# Antibody substitutions at the surface of a LuxR-type helix-turn-helix domain

The target was an HTH luxR-type domain-containing protein from Actinomycetota, possibly a single domain of it, and the binder was an antibody Fv.

Target sequence: MRALLSRPATSPEGITPRTENPDGLTDRESEVVTLIAQGLSNQQIARSLVVGVSTVKTHINHILAKTGCRDRAAVVAYAYRLGLA

Starting design: VH: EVQLVQSGAEVKKPGSSVKVSCKASGGTFSKYETSWVRQAPGQGLEWMGAILVSRGTINYAQKFQGRVTITADESTSTAYMELSSLRSEDTAVYYCARGLKNEPGGFYWGQGTLVTVSS VL: NFMLTQPHSVSESPGKTVTISCTRSSGDVEFYFVQWYQQRPGSAPTTVIYEDDKRLSGVPDRFSGSIDSSSNSASLTISGLKTEDEADYYCQSGDVIRKVVVFGGGTKLTVL

A model of the two together, with the target as the first chain:
């Protein structure tokens, strides 16, 4: 869950809150990055998100393409560097 | 069921070019990746490149960059691979492989096209 | 880039089970999809397994695929071996950053 600063439910533009993920990650992809940084396996991520393992792996492929990470260690480092973990 | 039919065998001289075709029978073409893979006699499979028409993307293996051109014609459901500056080492069977609508990530393979490069 | 390493050959008797390994040299195998292809002598390859463990339509359920993160490898397992399973088997994976496809060197399965 993203912590909201002291602003109301409206965004800085005054209508709806906006969430910006780094490198064009979708909200689900950022969620997967966070879970990887928490040490979850693909199976554990799949259970947590109520999806199949193949779906988790598809998200991971998109994450790797967008971030340039090649392995779990790189994704974990990415997550801490960008404040997703 | 989709079938891939490739053009016939070719005998080429060193320094020339070859263009192999791969036609998807009866089928919708543009939403599926077509890959080109070759196999020299007694050797393994070697990826050359791929095209995905709906996204306008073409990717080549670095080994073949500059010598291979992959194109497609949506109106005929046909992909093409052209290899230039042929050498004897390019003697191989050239395969196309195409992804499937109902099994994303699965591929069906063409029958192969033997290209023989000899002087 | 990365490599996929397979044993050069494996053999086993009809009715038994064989496992063919495919080890990825860099990047975590669990982060990338693995496909498996069968090629009988004189024939084009055919897809057996895609996306790690999914069988292509028409492939017998005695063929299965798996991933082992601890050894950074994928495996093709064939149970109830039949003489018609004698073929070369190739694994294949990709590098999404470089947008390239890599094949393993292939494994010749002999059914004796």
């Amino acid at each position: 869950m993203r912590a909201l600063l002291s602003r109301p439910a409206t965004s800085p533009e005054g209508i709806t809150p906006r969430t910006e993920n780094p490198d064009g990650l979708t909200d689900r992809e950022s969620e997967v990055v966070t879970l990887i940084a928490q040490g979850l396996s693909n199976q554990q991520i799949a259970r947590s998100l109520v999806v199949g393992v193949s779906t988790v792996k598809t998200h991971i492929n998109h994450i790797l393409a967008k971030t340039g990470c090649r392995d779990r260690a790189a994704v974990v480092a990415y997550a801490y560097r960008l404040g997703l973990a | 069921e989709v079938q891939l039919v490739q053009s016939g065998a070719e005998v080429k001289k060193p320094g020339s070019s070859v263009k192999v075709s791969c036609k998807a029978s009866g089928g919708t073409f543009s939403k599926y990746e077509t890959s080109w893979v070759r196999q020299a006699p007694g050797q393994g499979l070697e990826w050359m490149g791929a095209i995905l028409v709906s996204r306008g993307t073409i990717n080549y293996a670095q080994k073949f960059q500059g010598r291979v051109t992959i194109t497609a014609d949506e109106s005929t459901s046909t992909a093409y691979m052209e290899l230039s500056s042929l050498r004897s080492e390019d003697t191989a069977v050239y395969y196309c492989a195409r992804g499937l609508k109902n099994e994303p990530g699965g591929f069906y393979w063409g029958q192969g096209t033997l290209v023989t490069v000899s002087s | 880039n990365f490599m996929l390493t397979q044993p050069h050959s494996v053999s086993e008797s009809p009715g038994k089970t064989v496992t063919i390994s495919c080890t990825r040299s860099s990047g975590d195998v669990e982060f990338y999809f693995v496909q498996w292809y069968q090629q009988r002598p004189g024939s084009a390859p055919t897809t057996v397994i895609y996306e790690d463990d999914k069988r292509l339509s028409g492939v017998p359920d005695r063929f299965s695929g798996s991933i082992d993160s601890s050894s950074n490898s994928a495996s093709l397992t064939i149970s109830g071996l039949k003489t018609e399973d004698e073929a070369d088997y190739y694994c294949q994976s990709g590098d999404v950053i470089r947008k390239v496809v890599v094949f393993g060197g292939g494994t010749k399965l002999t059914v004796l």

All structures and outcomes here came from computational prediction, and none from an assay. Residues are numbered sequentially along each chain, not by an antibody scheme.

The starting design sat on the target through its light chain. In CDR-L1, light-chain Phe31 lay against target Ile36, Ile60, Leu64, Asp71 and Arg72, while light-chain Tyr32 and Phe33 rested on target Leu64 and Lys57, respectively. Light-chain Glu30 formed a salt bridge with target Arg72. From CDR-L2, light-chain Asp52 paired with target Lys57, and light-chain Glu51 and Lys54 hydrogen-bonded to target Ser54. In CDR-L3, light-chain Arg98 lay near target Arg70. This design was the first running best, and each mutant was built on and compared with the running best of the moment.

## 1. Light-chain p.Ile97Val

In the presence of light-chain p.Ile97Val, predicted binding was greatly enhanced. The isoleucine in CDR-L3 had made no consistent contact, whereas valine settled against target Leu64, Gly68 and Arg70. The pose shifted, light-chain Glu30 gained a hydrogen bond to the backbone of target Asn42, and light-chain Arg98 came to rest on target Arg70. Being one carbon smaller, valine may have let the loop fit closer to the target. This mutant became the running best.

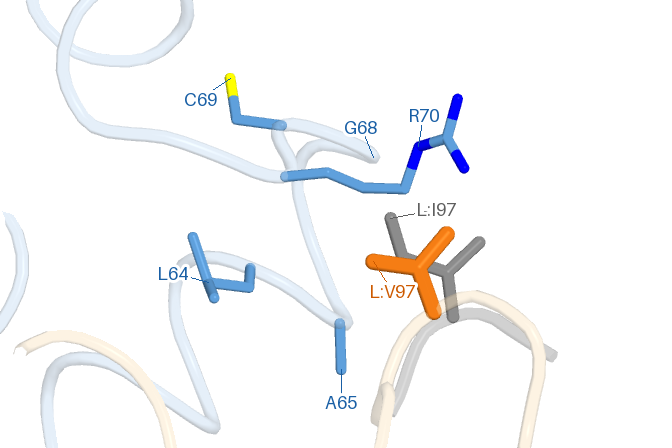
Light-chain p.Ile97Val, with the old side chain in gray, the new one in orange, and target Leu64, Ala65, Gly68, Cys69 and Arg70 in blue. These views use one predicted model apiece and draw its polar contacts as dashes; the description keeps to bonds found in a majority of the models.

## 2. Light-chain p.Asp95Tyr

Given light-chain p.Asp95Tyr, the antibody was expected to bind worse. The aspartate in CDR-L3 had formed a salt bridge with target Arg70, which the neutral tyrosine only grazed. In the shifted pose, light-chain Asp28 traded its hydrogen bond to the backbone of target Arg72 for a salt bridge, and light-chain Phe33 left target Ser54. Losing the charge pair at target Arg70 was a likely cause, and the substitution was dropped.

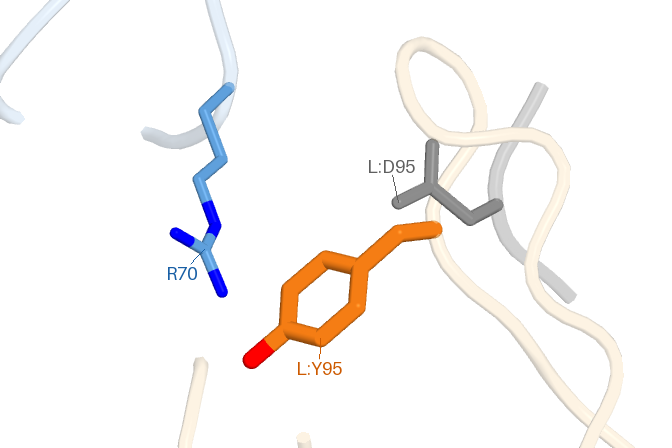
Light-chain p.Asp95Tyr beside target Arg70.

## 3. Light-chain p.Arg98Gln

After light-chain p.Arg98Gln, modelled affinity held about level. Glutamine lay against target Arg70 as arginine had, but without placing like charges together. Meanwhile, light-chain Glu30 lost packing and a hydrogen bond at target Asn42. Any relief of repulsion may have been small or offset by that loss. The running best kept its arginine.

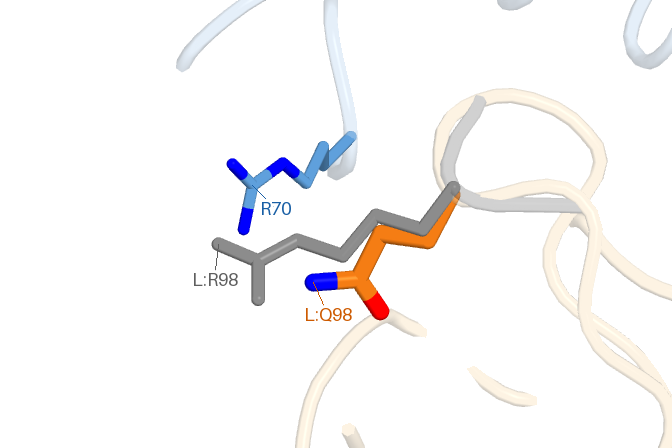
Light-chain p.Arg98Gln beside target Arg70.

## 4. Light-chain p.Phe31Trp

Light-chain p.Phe31Trp appeared highly detrimental to predicted binding. Tryptophan kept the phenylalanine's partners, target Ile36, Ile60, Leu64, Asp71 and Arg72, and also reached target Val75. However, the pose moved and light-chain Phe33 came away from target Ser54. The larger ring probably could not occupy this largely hydrophobic site without displacing the loop, so added contact did not mean better fit. Phenylalanine stayed.

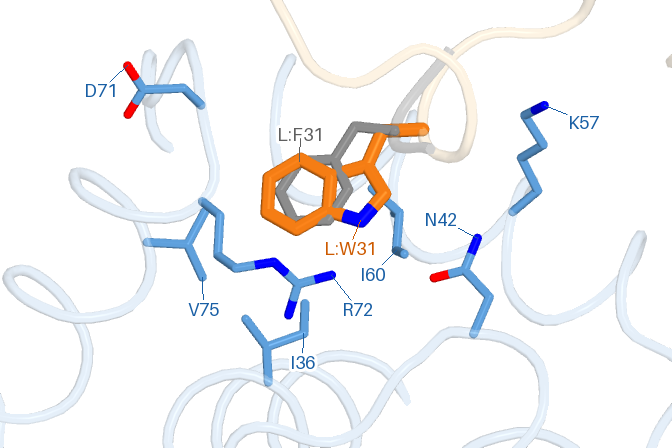
Light-chain p.Phe31Trp among target residues including Ile36, Ile60, Asp71, Arg72 and Val75.

## 5. Light-chain p.Asp28Arg

In the computational screen, light-chain p.Asp28Arg was predicted to weaken binding sharply. The aspartate in CDR-L1 had touched target Asp71, despite their shared charge, and hydrogen-bonded to the backbone of target Arg72. The mutant could not be placed reliably, so its contacts were unknown. Arginine might seem a natural partner for target Asp71, but its side chain cannot accept a backbone hydrogen bond, which may have mattered more. It was discarded.

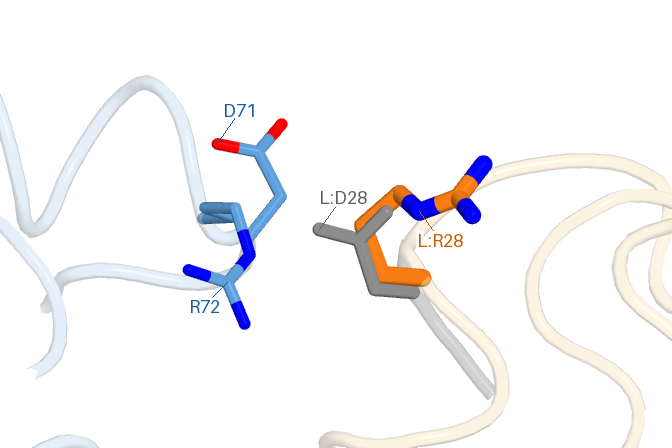
Light-chain p.Asp28Arg laid onto the earlier design's pose, with target Asp71 and Arg72.

## 6. Light-chain p.Tyr32Leu

With light-chain p.Tyr32Leu present, computed binding was diminished. Tyrosine had covered target Leu64 and hydrogen-bonded to the backbone of target Arg70. Leucine retained only the main-chain hydrogen bond to target Lys57, and as the pose shifted, light-chain Val97 lost its hold on target Leu64 and Arg70. A shorter hydrophobic side chain apparently could not replace the ring and its hydroxyl. The running best was unchanged.

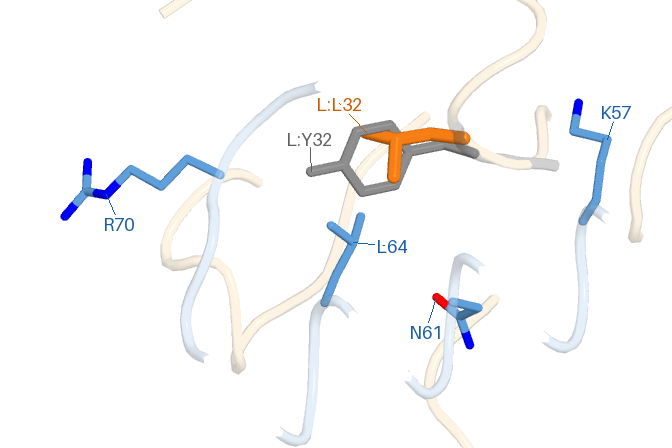
Light-chain p.Tyr32Leu with target Lys57, Asn61, Leu64 and Arg70.

## 7. Light-chain p.Phe33Met

Once given light-chain p.Phe33Met, the antibody was predicted to bind worse. Phenylalanine had spanned target Ser54, Lys57 and Thr58 along a helix, while methionine reached only Lys57. The pose changed, costing contacts of light-chain Glu30 with target Asn42 and of light-chain Arg98 with target Arg70. A flat, rigid ring probably covered this helix face better than a flexible chain, and phenylalanine was retained.

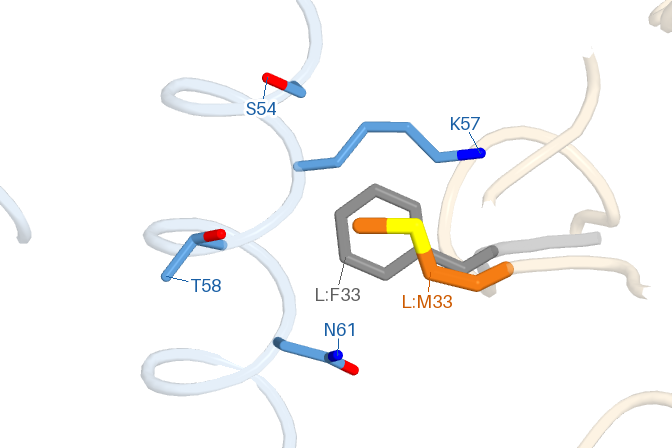
Light-chain p.Phe33Met with target Ser54, Lys57, Thr58 and Asn61.

## 8. Light-chain p.Tyr32Ile and p.Phe33Ser

As a result of light-chain p.Tyr32Ile and p.Phe33Ser, predicted affinity decreased steeply. The original rings had together stretched from target Ser54 to Leu64 and Arg70, and without them no dependable pose emerged. Smaller side chains presumably left much of that surface uncovered, although the loss could not be divided between the substitutions. Neither was kept.

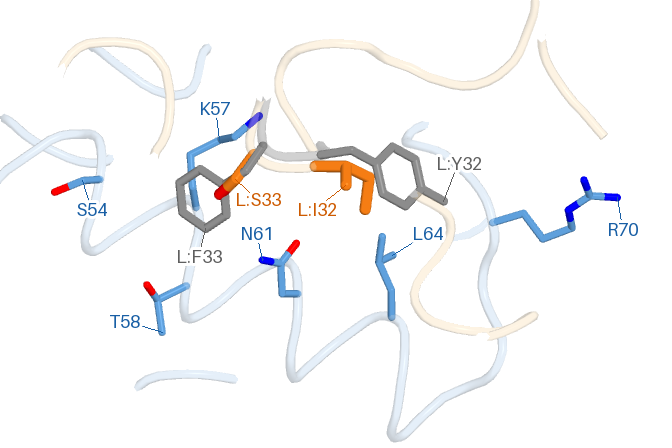
Light-chain p.Tyr32Ile and p.Phe33Ser with target Ser54, Lys57, Thr58, Asn61, Leu64 and Arg70.

## 9. Light-chain p.Tyr32Gln and p.Asp95Thr

Together, light-chain p.Tyr32Gln and p.Asp95Thr appeared very detrimental to modelled binding. Glutamine kept the main-chain bond to target Lys57 but lost the tyrosine's contacts with target Leu64 and Arg70, and threonine could not replace the aspartate's salt bridge to the same arginine. The pose shifted, and light-chain Val97 left target Leu64. Releasing both the backbone and the side chain of target Arg70 plausibly contributed. The pair was set aside.

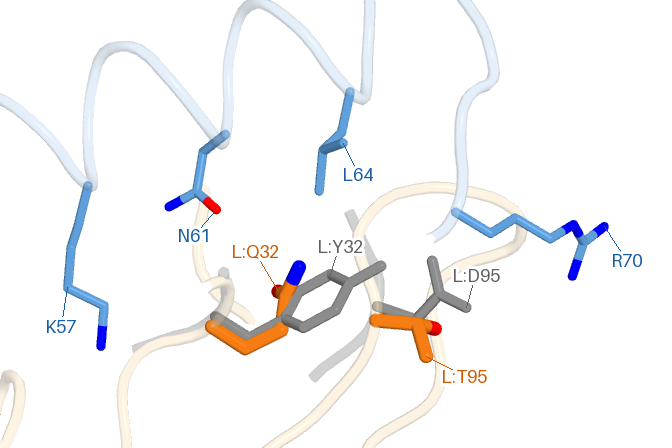
Light-chain p.Tyr32Gln and p.Asp95Thr with target Lys57, Asn61, Leu64 and Arg70.

## 10. Light-chain p.Tyr32Trp and p.Glu51Met

Light-chain p.Tyr32Trp with p.Glu51Met was predicted to weaken binding greatly. In the running best, the tyrosine engaged target Lys57, Leu64 and Arg70, while the glutamate only brushed target Ser54. The mutant had no trustworthy pose to inspect. Tryptophan is bulkier than tyrosine and lacks its hydroxyl, which suggested a poor fit, but an effect of the methionine could not be excluded. Both were dropped.

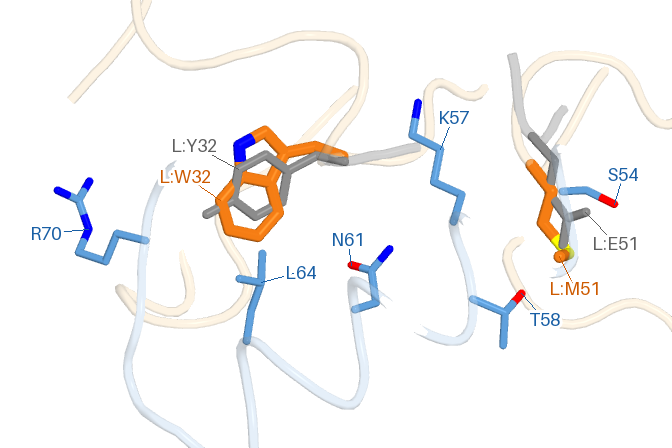
Light-chain p.Tyr32Trp and p.Glu51Met with target Ser54, Lys57, Thr58, Asn61, Leu64 and Arg70.

## 11. Light-chain p.Phe33Ile

In the presence of light-chain p.Phe33Ile, predicted binding was severely diminished. The ring that had lain across target Ser54, Lys57 and Thr58 was gone, and the complex could not be modelled with confidence. Isoleucine branches close to the backbone and may have adapted even less well than methionine. Both mutants suggested that hydrophobicity alone was insufficient here, and phenylalanine again stayed.

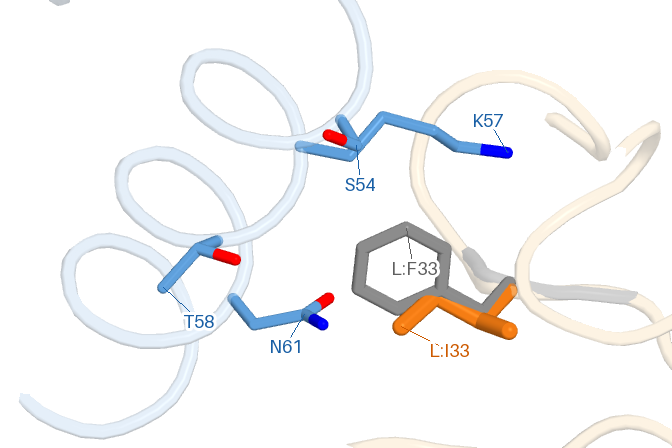
Light-chain p.Phe33Ile with target Ser54, Lys57, Thr58 and Asn61.

## 12. Heavy-chain p.Pro104Phe

Given heavy-chain p.Pro104Phe, the antibody was expected to bind better. Neither residue at this CDR-H3 position made a persistent target contact in this comparison. The pose shifted, and light-chain Glu30 lost packing and a hydrogen bond at target Asn42, so the contacts did not explain the gain. Replacing proline may have freed the loop to take another shape. This mutant became the running best, with light-chain Val97 carried along.

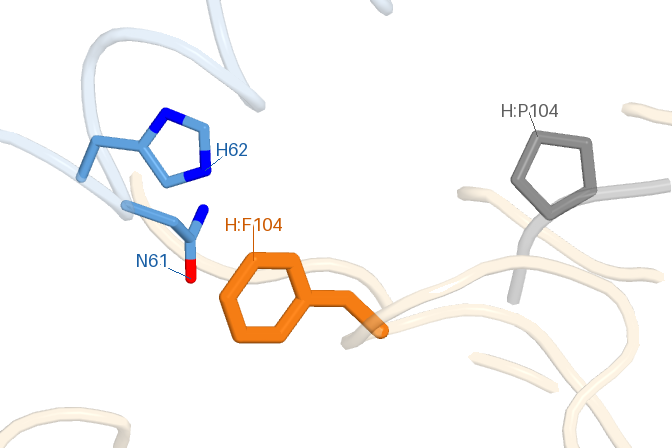
Heavy-chain p.Pro104Phe near target Asn61 and His62, with the old binder laid onto the new pose.

## 13. Light-chain p.Val29Tyr and p.Tyr32Ile

As a result of light-chain p.Val29Tyr and p.Tyr32Ile, computed affinity fell sharply. Valine had scarcely reached target Lys57, and its replacement made a main-chain hydrogen bond to it. Isoleucine kept its own main-chain bond to that lysine but lost the contacts with target Leu64 and Arg70. Light-chain Asp28 also let go of target Asp71 and Arg72. CDR-L1 thus seemed to loosen from the target loop, through either substitution or both, and neither was retained.

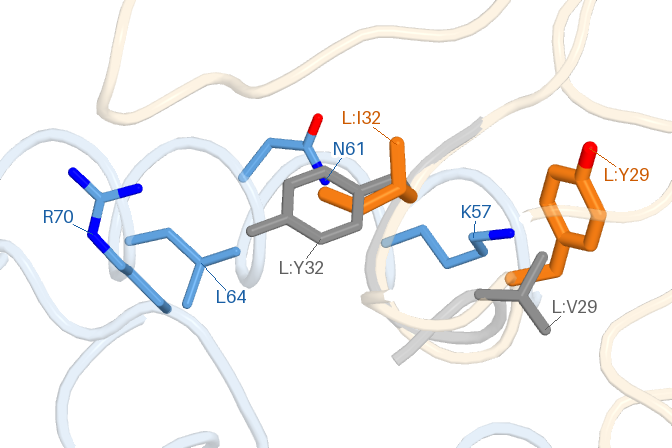
Light-chain p.Val29Tyr and p.Tyr32Ile with target Lys57, Asn61, Leu64 and Arg70.

## 14. Light-chain p.Glu30Lys and p.Arg98Asp

Light-chain p.Glu30Lys with p.Arg98Asp appeared strongly detrimental to predicted binding. The glutamate had formed a salt bridge with target Arg72, and the arginine had lain against target Arg70. No reliable pose was found after these charge reversals. Aspartate could in principle attract target Arg70, so lysine facing target Arg72 was the more obvious suspect, though it was not tested alone. The running best stood.

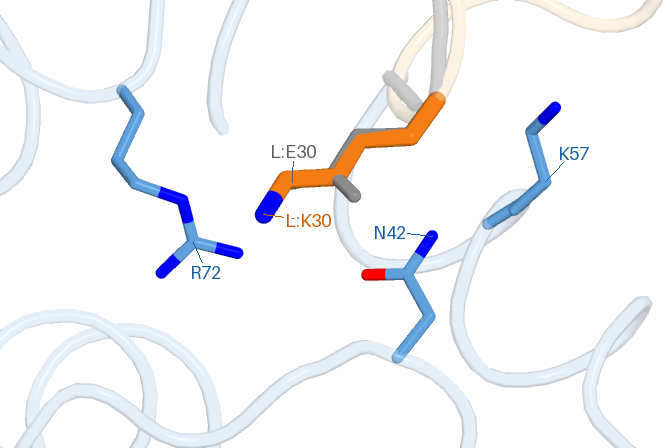
Light-chain p.Glu30Lys laid onto the earlier design's pose, with target Asn42, Lys57 and Arg72.

## 15. Heavy-chain p.Glu103Arg and light-chain p.Asp52Leu

In the screen, heavy-chain p.Glu103Arg with light-chain p.Asp52Leu was predicted to weaken binding severely. The glutamate had lightly touched target His62, while the aspartate had leaned on target Lys57 and formed a salt bridge with it. The mutant's placement was uncertain. Removing acids and adding a positive charge probably suited this basic surface poorly, but the separate effects were unresolved. Neither was carried forward.

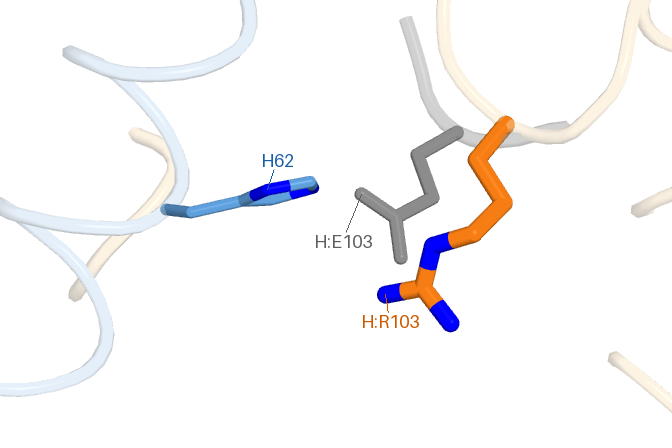
Heavy-chain p.Glu103Arg laid onto the earlier design's pose, with target His62.

## 16. Heavy-chain p.Asn102Glu and light-chain p.Arg98Leu

With heavy-chain p.Asn102Glu and light-chain p.Arg98Leu present, modelled binding was enhanced. The CDR-H3 position had no lasting target contact before or after. Leucine preserved the packing against target Arg70 without the positive charge. That target arginine gained a hydrogen bond with light-chain Ser26, although it also came near light-chain Arg24. Both substitutions made the antibody more negative, which may have helped, but neither could be credited alone. Both entered the running best.

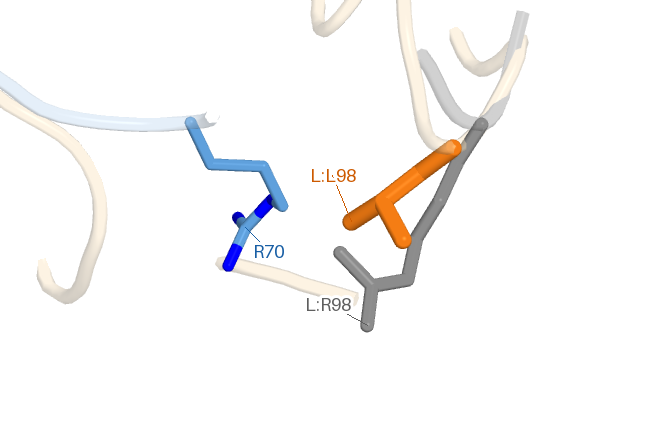
Light-chain p.Arg98Leu beside target Arg70.

## 17. Light-chain p.Val29Ile

Given light-chain p.Val29Ile, the antibody was expected to bind much as before. Valine and isoleucine each made only glancing contact with target Lys57, and no other contacts changed. The extra carbon apparently found little to touch or disturb. The running best kept valine.

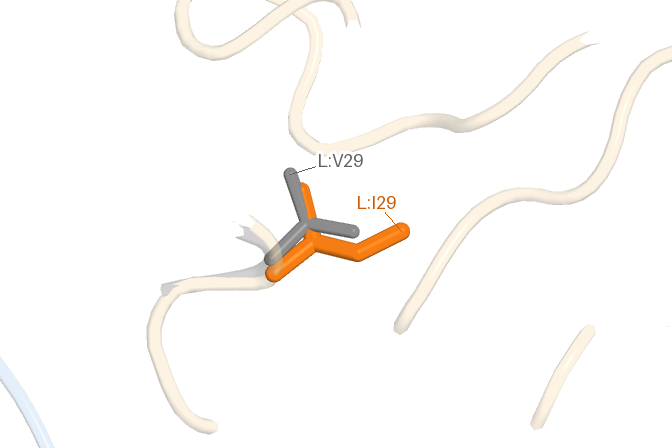
Light-chain p.Val29Ile, with no target residue close enough to be drawn.

## 18. Light-chain p.Leu98Glu

After light-chain p.Leu98Glu, predicted affinity held roughly steady. Glutamate lay against target Arg70 as leucine had and added a salt bridge. However, that arginine lost its hydrogen bond with light-chain Ser26, along with its proximity to light-chain Arg24. The changes may have cancelled, and an exposed salt bridge often yields little because water competes for both charges. Leucine stayed.

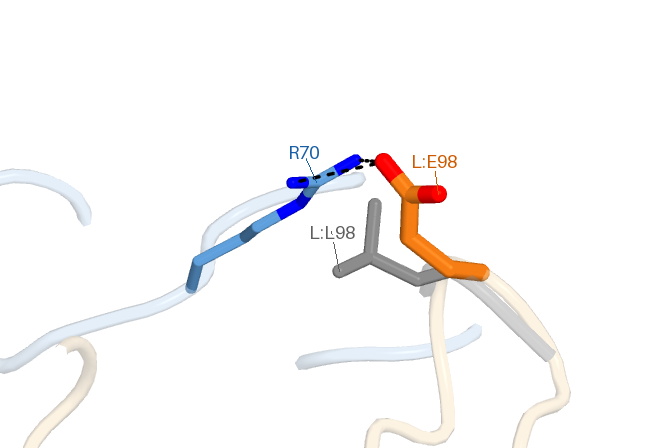
Light-chain p.Leu98Glu beside target Arg70.

## The final design and what the target favored

Mutant 16 was the best overall and was predicted to bind far better than the start. It carried light-chain p.Ile97Val and p.Arg98Leu with heavy-chain p.Asn102Glu and p.Pro104Phe.

Final design: VH: EVQLVQSGAEVKKPGSSVKVSCKASGGTFSKYETSWVRQAPGQGLEWMGAILVSRGTINYAQKFQGRVTITADESTSTAYMELSSLRSEDTAVYYCARGLKEEFGGFYWGQGTLVTVSS VL: NFMLTQPHSVSESPGKTVTISCTRSSGDVEFYFVQWYQQRPGSAPTTVIYEDDKRLSGVPDRFSGSIDSSSNSASLTISGLKTEDEADYYCQSGDVVLKVVVFGGGTKLTVL

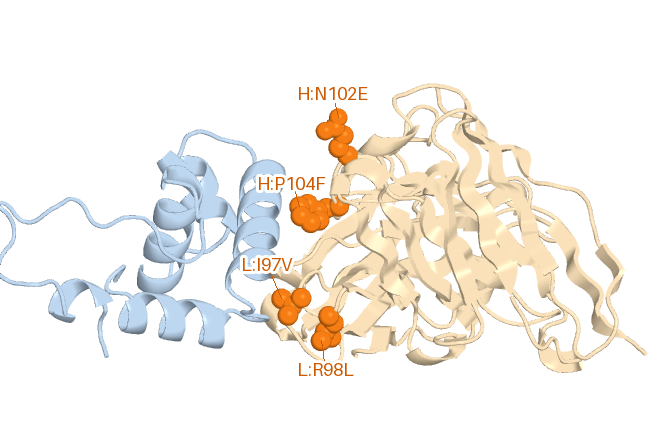
The whole final complex, with the target in pale blue, the binder in pale orange and the side chains that differ from the start as orange spheres.

In this confidently modelled interface, heavy-chain Phe104 lay against target Thr58, Asn61 and His62, and heavy-chain Glu103 hydrogen-bonded to target His62. The ring's packing offered a possible reason for its benefit, although it had not been consistent when the substitution was introduced.

Above all, the predictions favored an aromatic core in CDR-L1: light-chain Phe31 against target Ile36, Ile60 and Leu64, light-chain Tyr32 reaching the backbone of target Arg70, and light-chain Phe33 on the helix around target Lys57. Around this core they favored acids, with light-chain Asp28 at the backbone of target Arg72 and light-chain Asp95 paired with target Arg70. Light-chain Glu30 and Asp52 seemed to serve target Arg72 and Lys57 similarly, though they were changed only in double mutants. Valine was preferred to isoleucine at light-chain position 97, and phenylalanine to proline at heavy-chain position 104, while light-chain position 98 tolerated varied chemistry. By these predictions, a designer should avoid enlarging light-chain Phe31, giving up the rings of light-chain Tyr32 or Phe33, and neutralizing or reversing the acids that face the target's lysine and arginines.